# Mutating a minibinder against a Streptomyces NTF2 family protein

The target, a nuclear transport factor 2 (NTF2) family protein from Streptomyces: MGRNTETLQRFLALIESGAIEEALRLMDPEVVIHEAESLPYSGDFHGPEGFIRLAETVFGLATLSLSDVRLLEDGDTVISRSKAKFTARATGRVLETEVVELYTFRDARIIEIDAFYKDTHAVVEILRP

The starting binder, 75 residues long: PYNFAIFQLLFLLYDKIRGKDLSKEEKKEAVKEAKKELKEEFGDDFDFDELDFDDEEILETYEKNADIFEDALEQ

Predicted structure:
Amino acid sequence: MGRNTETLQRFLALIESGAIEEALRLMDPEVVIHEAESLPYSGDFHGPEGFIRLAETVFGLATLSLSDVRLLEDGDTVISRSKAKFTARATGRVLETEVVELYTFRDARIIEIDAFYKDTHAVVEILRP
Amino acid sequence: PYNFAIFQLLFLLYDKIRGKDLSKEEKKEAVKEAKKELKEEFGDDFDFDELDFDDEEILETYEKNADIFEDALEQ
């Protein structure tokens, strides 16, 4: 298992446990997160503070859980493929879909997260009030 | 698998606690309200039985992270 893959696994585990400050230390101060253009939380989120703002926006719209997480490392990038379950806050409707996230590392810190959805349309529709 | 239950609770707690002069007991009540709110809004998909945290531990976790939430969310 490569160093960057271990870092990503630690990041996810820290978030899951509520150790948010420790998780954010695994991010570069200039990290950028790219979310798909059609989503209600679309756009670019800058810095560890941007990650927190993104999480606030997503959790204001839905619960999110990830399962069957598979990681592949290629150079400075770790590719995360997972099953994602969204439960819409406004309606209680449930979507099970797949997400791919590309985590790019520099100096063992996350500098970029690029999120791709198998079905962005389905996510938009499930989150419609 | 990752359900991010604690992370979601922290955002609800921030919303209930920020900018208020609350006693410890009032903060613990906010924890109970946040847990109830998530359970009521998300139904069976949010399993608090998987949390290995009591209400005091959740409040302590919130307090450790409060500055980060203030910096990010209050601008």

The binder's opening loop and first helix lie against a largely nonpolar patch formed by target I15, I20, F51, I52, A55, F59 and L66. Its second helix and the following loop reach target T63, K85, T87 and R89, while its third helix runs past target G18, E21, L24, E49, R53 and E56.

Every structure here is computed, and so is each judgment that binding rises, falls or holds; nothing is measured. Each step mutates the current lead, which at first is the starting binder.

## Step 1: F4M/F42R/L73R

Does F4M/F42R/L73R hurt binding?

Prediction: Yes, it hurts binding. Binder M4 reaches target F59 and L64 but gives up I15. Binder R42 loses the phenylalanine's contact with target R89, plausibly through charge repulsion. Binder R73 forms a salt bridge with target E56 but leaves I52 and R53, and the new charge pair apparently cannot offset the lost packing.

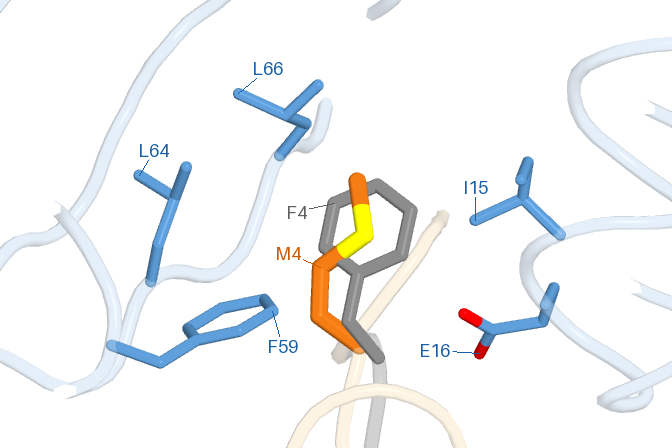
F4M beside target I15, E16, F59, L64 and L66, with the old side chain gray, the new one orange and target residues blue. Throughout, dashed lines are the polar contacts of just the one model drawn; the text counts only contacts that most of the models share.

## Step 2: F11H/E37W/E41L

Is the F11H/E37W/E41L version a better binder than the current lead?

Prediction: No, it is a poorer binder. Binder H11 puts a polar ring beside target A55 and F59 and no longer reaches I52. Binder L41 trades a salt bridge with target R89 for contact with T63 and T87. Binder W37 now leans against that arginine, while binder F42 loses it. Any of these changes could contribute.

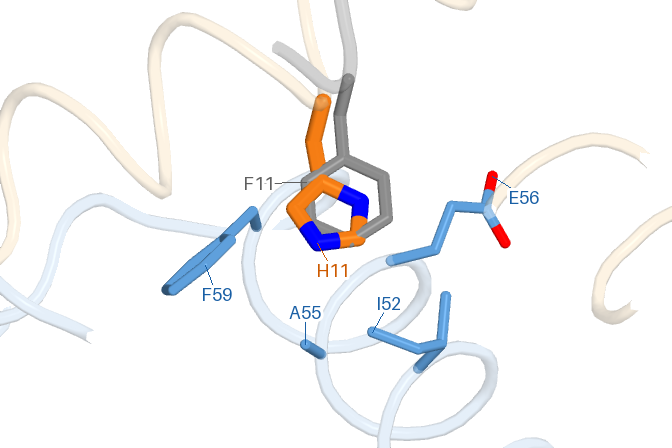
F11H with target I52, A55, E56 and F59.

## Step 3: L12E/I68V/D71K

How does L12E/I68V/D71K alter the interaction with the target?

Prediction: The interaction is enhanced. Binder L12 only grazes target R89, whereas E12 forms a salt bridge with it. Binder D71 has no lasting contact, whereas K71 pairs with target E49. The smaller V68 keeps target E21, L24 and I52. Matching charges at both edges of the site is the likely benefit, though no mutation is tested alone. This variant becomes the current lead.

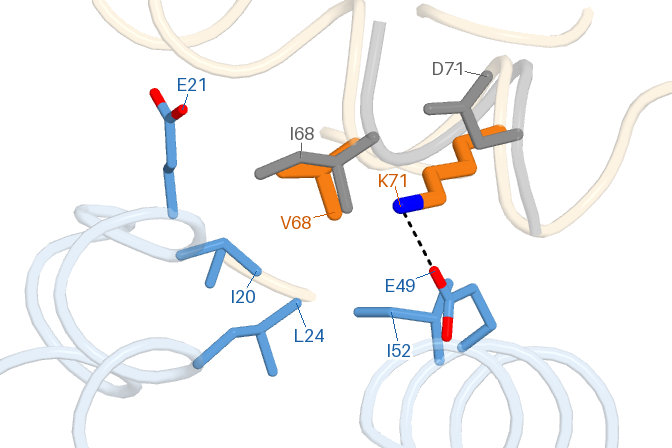
I68V and D71K with target I20, E21, L24, E49 and I52.

## Step 4: E41K/F42Y/F53T

If we introduce E41K/F42Y/F53T, should we expect the binder to improve?

Prediction: No, expect no meaningful change. Binder K41 loses the salt bridge to target R89 but still rests against it, and Y42 keeps the phenylalanine's contacts with target A62, T63, T87 and R89. Binder T53 gives up only a faint touch on target S17. The lost bridge seems dispensable, perhaps because binder E12 also pairs with that arginine. The lead is kept.

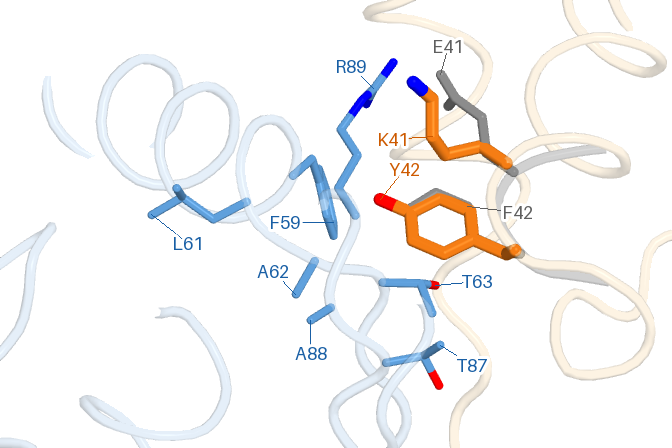
F42Y and E41K with target F59, A62, T63, T87 and R89.

## Step 5: F7D/L10M/E12F

In what direction, if any, does F7D/L10M/E12F move binding?

Prediction: Sharply downward. The variant cannot be placed reliably on the target. In the lead, binder F7 nestles among target I15, I20, F51, I52, A55 and F59, where burying an aspartate's charge should be costly. Binder F12 also cannot form the salt bridge to target R89, and M10 replaces a leucine that touches target G18.

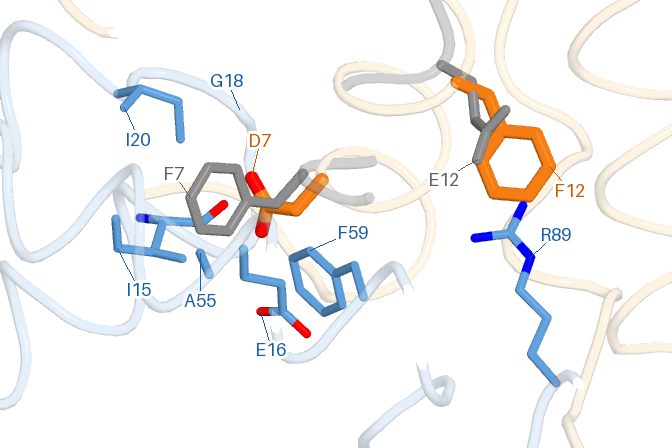
F7D and E12F, laid onto the earlier design's pose, with target I15, I20, A55, F59 and R89.

## Step 6: N3A/A72P/L73S

Does the N3A/A72P/L73S variant lose affinity for the target?

Prediction: Yes, affinity is lost. Binder A3 keeps its backbone hydrogen bond to target E16, so the trouble probably lies in the third helix. Binder P72, a poor helix former, loses the alanine's contacts with target E49 and I52 and its hydrogen bond to R53. Binder S73 holds none of the leucine's partners, target I52, R53 and E56.

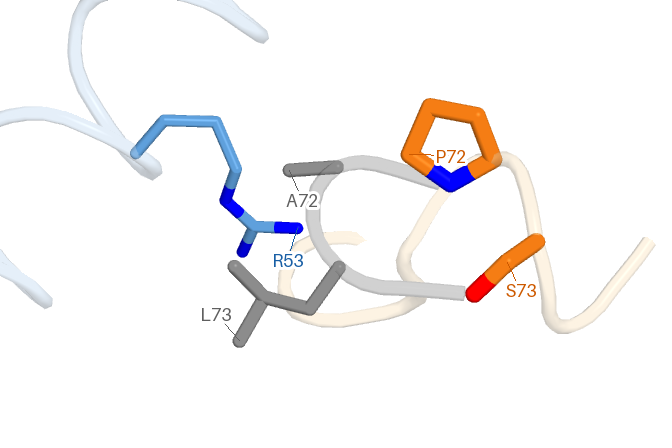
A72P and L73S with target R53, the old binder laid onto the new pose.

## Step 7: Q8M/D45E/N65S

Is binding harmed by Q8M/D45E/N65S?

Prediction: No, it is essentially unchanged. Binder M8 drops the glutamine's hydrogen bonds to target F59, A62 and T63, but still touches F59 and T63 and adds R89. Binder E45 loses the salt bridge to target K85 and gains a hydrogen bond to T63. Binder S65 still bonds to the target backbone at I20 and E21, though not G18. Gains and losses may cancel, and the lead stays.

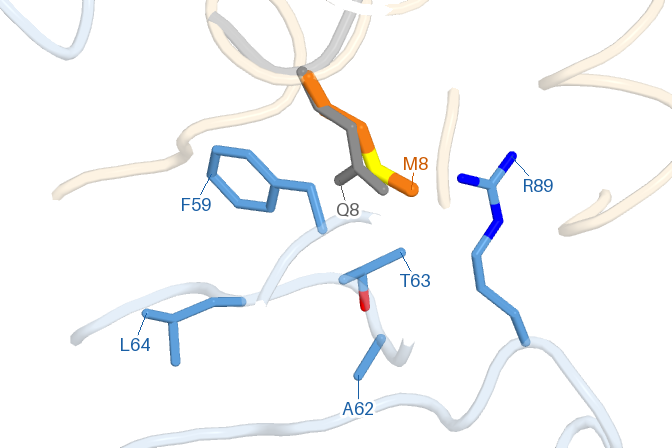
Q8M with target F59, A62, T63, L64 and R89.

## Step 8: F11Y/F46P/A72Y

Does F11Y/F46P/A72Y make a better binder than the current lead?

Prediction: No, they are on par. Binder Y11 keeps the ring's contacts and adds a hydrogen bond to the backbone of target I52, while Y72 extends to target P48. Binder P46 leaves target T63, and binder F7 slips off target I52. There seems to be room for the tyrosines but no net reward, so none of these mutations is carried forward.

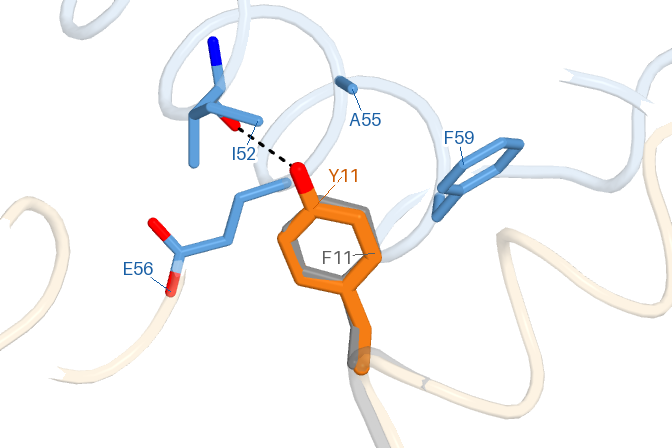
F11Y with target I52, A55, E56 and F59.

## Step 9: F42L/F46W/V68F

What does F42L/F46W/V68F do to the interaction?

Prediction: It leaves the interaction about the same. Binder L42 loses target A62 but holds T63, T87 and R89, suggesting that this position need not be aromatic. Binder W46 only brushes target T63, and F68 exchanges target E21 for P48 and E49. The lead is unchanged.

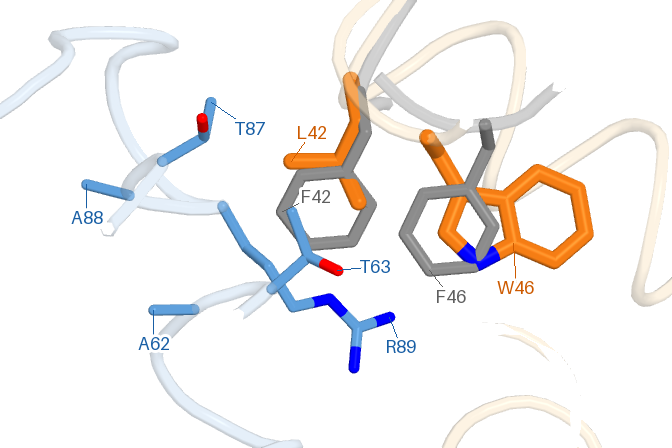
F42L and F46W with target A62, T63, T87, A88 and R89.

## Step 10: Y2H/F7I/A72K

Should we expect an improvement from Y2H/F7I/A72K?

Prediction: No, expect a steep decline. Binder H2 gains a hydrogen bond to target E16 but loses the tyrosine's nonpolar contacts with target L12 and V69. Binder I7 no longer reaches target F51, I52 or A55, and K72 trades target I52 for L24. Isoleucine is hydrophobic, but is probably too short to fill the space the ring occupies.

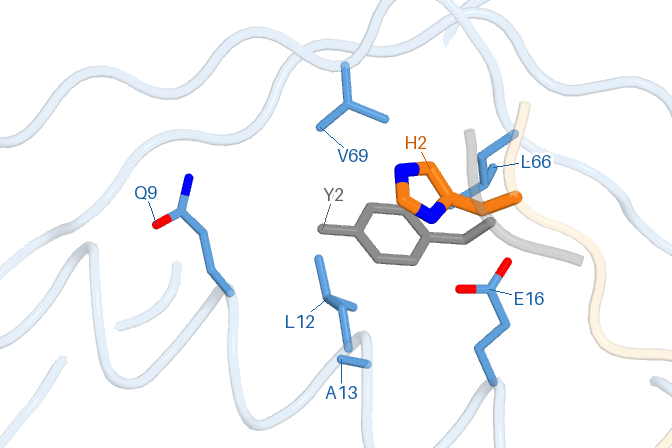
Y2H with target L12, E16, L66 and V69.

## Step 11: F7M/F69E/L73R

Which way, if any, does F7M/F69E/L73R move binding?

Prediction: Far downward. No dependable bound arrangement emerges, so there are no new contacts to read. A flexible methionine replaces the ring at binder position 7, and charged residues replace binder F69 and L73. All of the original side chains lie near target I52, so that area plausibly loses its nonpolar cover.

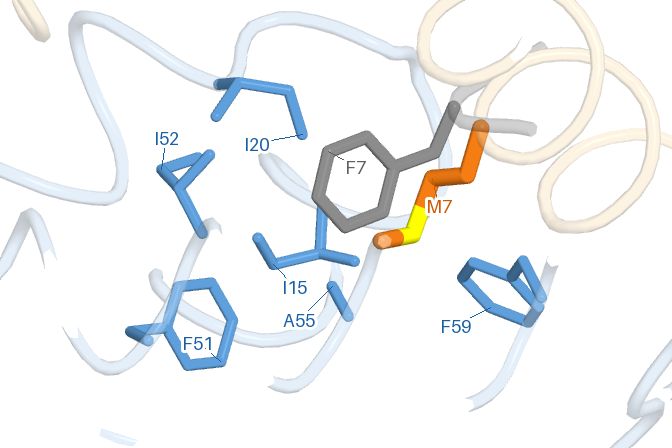
F7M with target I15, I20, F51, I52, A55 and F59.

## Step 12: F7Y/D45F/L73E

Does F7Y/D45F/L73E cost the binder affinity?

Prediction: Yes, affinity is lost. Binder Y7 loses target F51 and I52, perhaps because its hydroxyl fits poorly in nonpolar surroundings. Binder F45 gives up polar bonds to target K85 and T87 while reaching L64. Binder E73 makes no lasting contact and may be repelled by target E56.

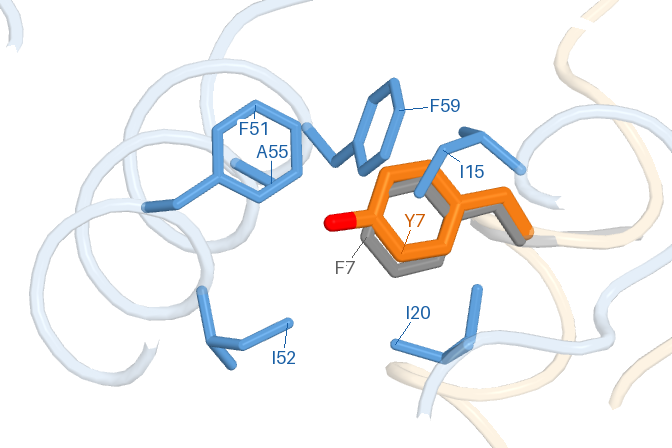
F7Y with target I15, I20, F51, I52, A55 and F59.

## Step 13: F7D/D45E/A72D

Does F7D/D45E/A72D weaken binding?

Prediction: Yes, severely. The modelling finds no trustworthy placement. D45E is tolerated in step 7, which points toward the other mutations. Binder D7 again brings a charge to the hydrophobic patch, and D72 puts an acid where alanine sits beside target E49 and I52.

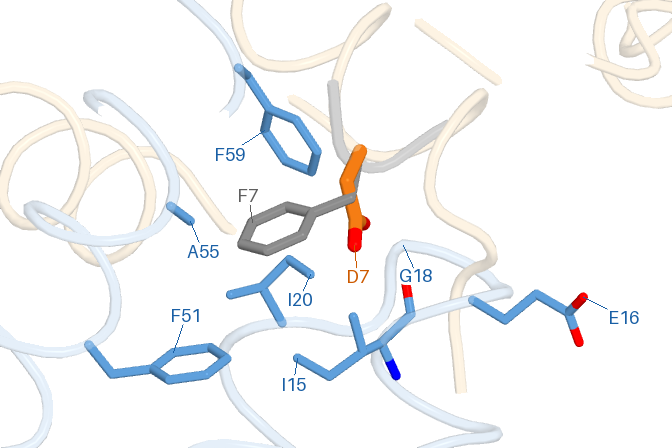
F7D, laid onto the earlier design's pose, with target I15, I20, F51, A55 and F59.

## Step 14: Q8E/K64Y/A72M

Does the Q8E/K64Y/A72M version outdo the current lead?

Prediction: No, it is a poorer binder. Glutamate lacks glutamine's hydrogen bond donor, and binder E8 loses the bonds to the target backbone at F59 and A62, gaining one at L64. Binder Y64 adds contact with target E22, and M72 with L24 and P48. Since methionine at position 8 loses the same bonds without a net cost, the new charge is a likelier suspect, though the contacts do not settle it.

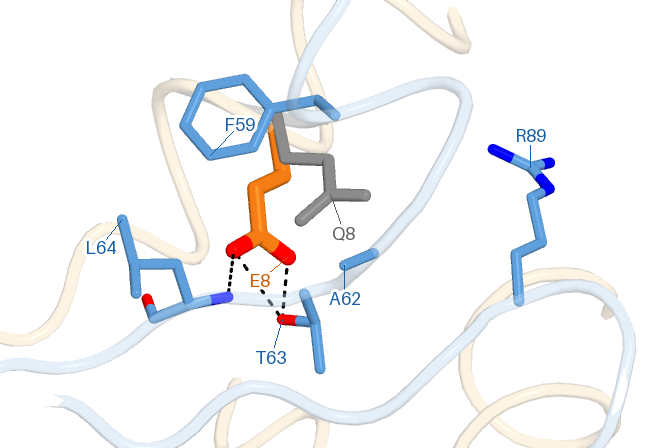
Q8E with target F59, A62, T63, L64 and R89.

## Step 15: F11L/T61I/E74S

How does F11L/T61I/E74S change the interaction?

Prediction: The interaction is enhanced. Binder L11 keeps target A55 and F59 but leaves I52 and E56. Binder I61 touches target G18 as threonine does, and position 74 stays clear of the target. Elsewhere, binder F69 settles against target I20 and I52, and binder D15 no longer sits close to the like-charged target E56. These indirect shifts may explain the gain, which cannot be assigned to one mutation. This variant becomes the current lead.

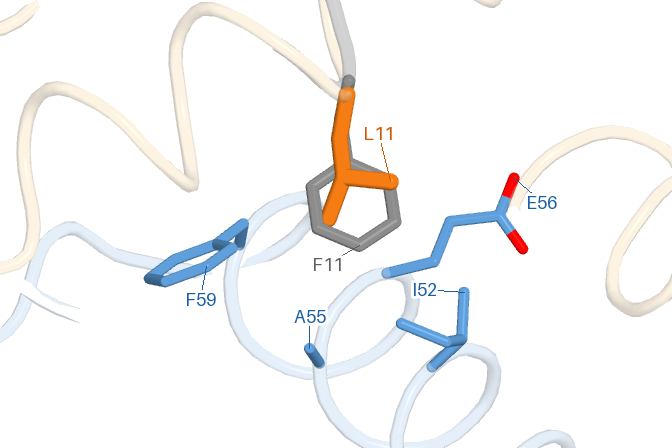
F11L with target I52, A55, E56 and F59.

## Step 16: N3R/I6S/L73F

If we introduce N3R/I6S/L73F, should the binder improve?

Prediction: No, expect a decline. Binder R3 keeps the backbone hydrogen bond to target E16, and F73 touches the same target residues as leucine. Binder S6 swaps packing against target S17 for a hydrogen bond to the E16 backbone. Losing the isoleucine may matter, but the contacts offer no clear explanation.

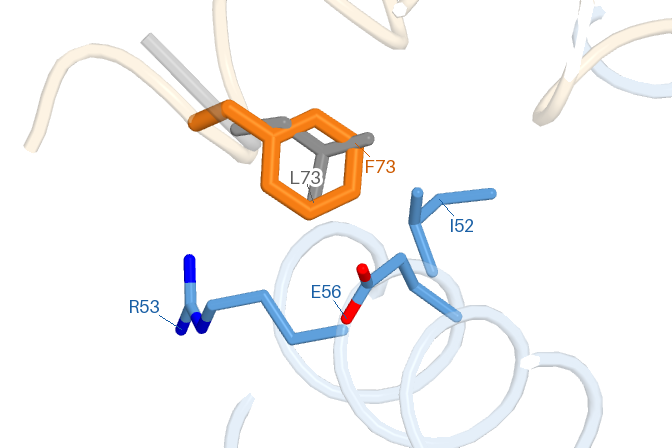
L73F with target I52, R53 and E56.

## Step 17: P1T/F7W/L38T

In what direction, if any, does P1T/F7W/L38T shift binding?

Prediction: Steeply downward. Binder W7 keeps most of the phenylalanine's partners but loses target I52, and neighbouring binder Q8 loses its hydrogen bonds to target F59, A62 and T63. The larger ring may push the first helix out of place. Binder T1 loosens the contact with target S67, and T38 loses a marginal one with R89.

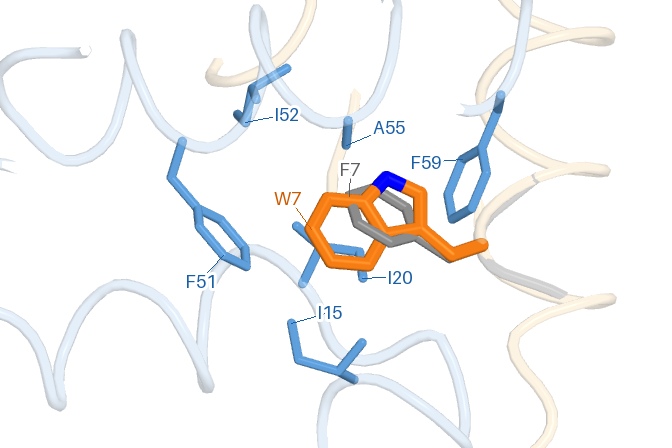
F7W with target I15, I20, F51, I52, A55 and F59.

## Step 18: F4Y/F42M/L73G

Does the F4Y/F42M/L73G variant lose affinity?

Prediction: Yes, affinity falls. Binder Y4 keeps its partners and adds target L64. However, M42 retains only target T63, losing A62, T87 and R89, and G73 has no side chain to cover target I52, R53 and E56. Those losses echo step 1 and probably outweigh the added contact.

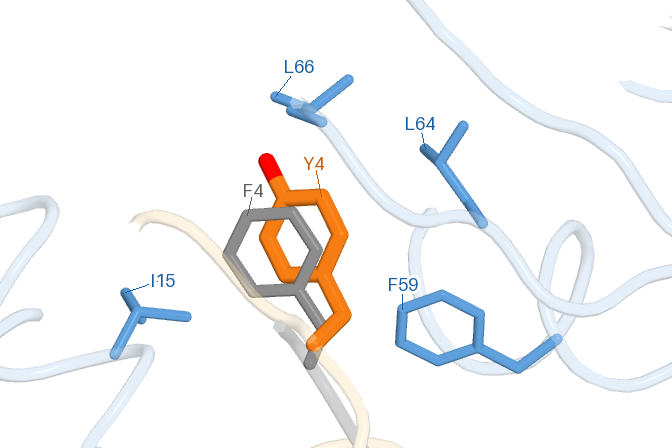
F4Y with target I15, F59, L64 and L66.

## Step 19: E12Q/F69Q/K71R

Does E12Q/F69Q/K71R hurt binding?

Prediction: Yes, badly. Neutral Q12 on the binder loses the salt bridge to target R89, and polar Q69 leaves target I20 and I52. Binder R71 still pairs with target E49, though with less packing, and binder D15 again lies near target E56. The variant undoes features gained in steps 3 and 15, which supports their importance without separating them.

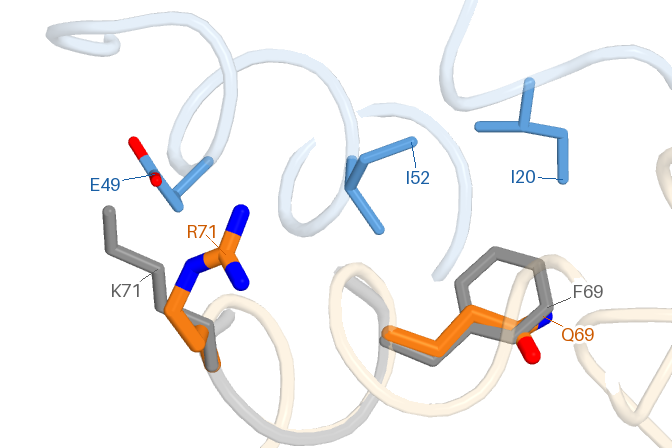
K71R and F69Q with target I20, E49 and I52.

## The final design

The best design overall comes from step 15 and carries F11L/L12E/T61I/I68V/D71K/E74S. It is predicted to bind better than the starting binder, with a confidently modelled interface.

Its sequence: PYNFAIFQLLLELYDKIRGKDLSKEEKKEAVKEAKKELKEEFGDDFDFDELDFDDEEILEIYEKNADVFEKALSQ

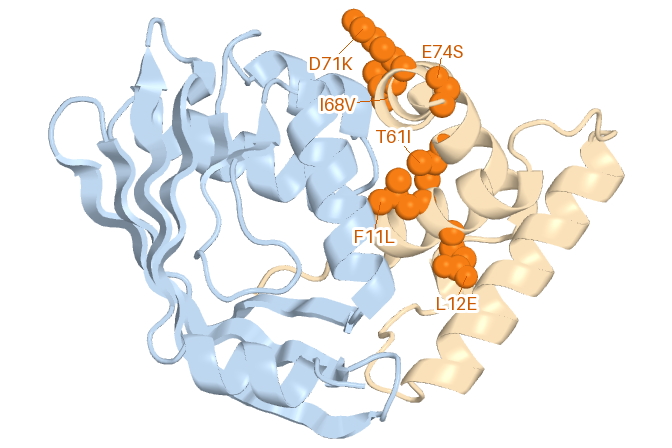
The final complex, with the target pale blue, the binder pale orange and side chains that differ from the start as orange spheres.

## What this target wants

Because mutations are always tested in groups, these preferences are inferences. Above all, the predictions favor phenylalanine at binder position 7, among target I15, I20, F51, I52, A55 and F59. Every variant with D, I, M, Y or W there fares worse, most of them by a wide margin.

Around that ring, the predictions favor nonpolar binder residues: L11 against target A55 and F59, F69 against I20 and I52, and L73 against I52, R53 and E56. Binder Y2 and F4 cover the area around target L66. Binder position 42 does best when it holds target R89, as F, Y and L do and R and M do not.

At the edges, the predictions favor complementary charges, with binder E12 facing target R89 and binder K71 facing target E49. The salt bridges from binder E41 and D45 appear more negotiable, as do the choices of Q or M at position 8 and V or F at 68.

The predictions argue against charged or polar replacements at binder positions 7, 69 and 73, proline at 72, and acids close to target E49 or E56. Extra contacts at the rim do not by themselves improve predicted binding.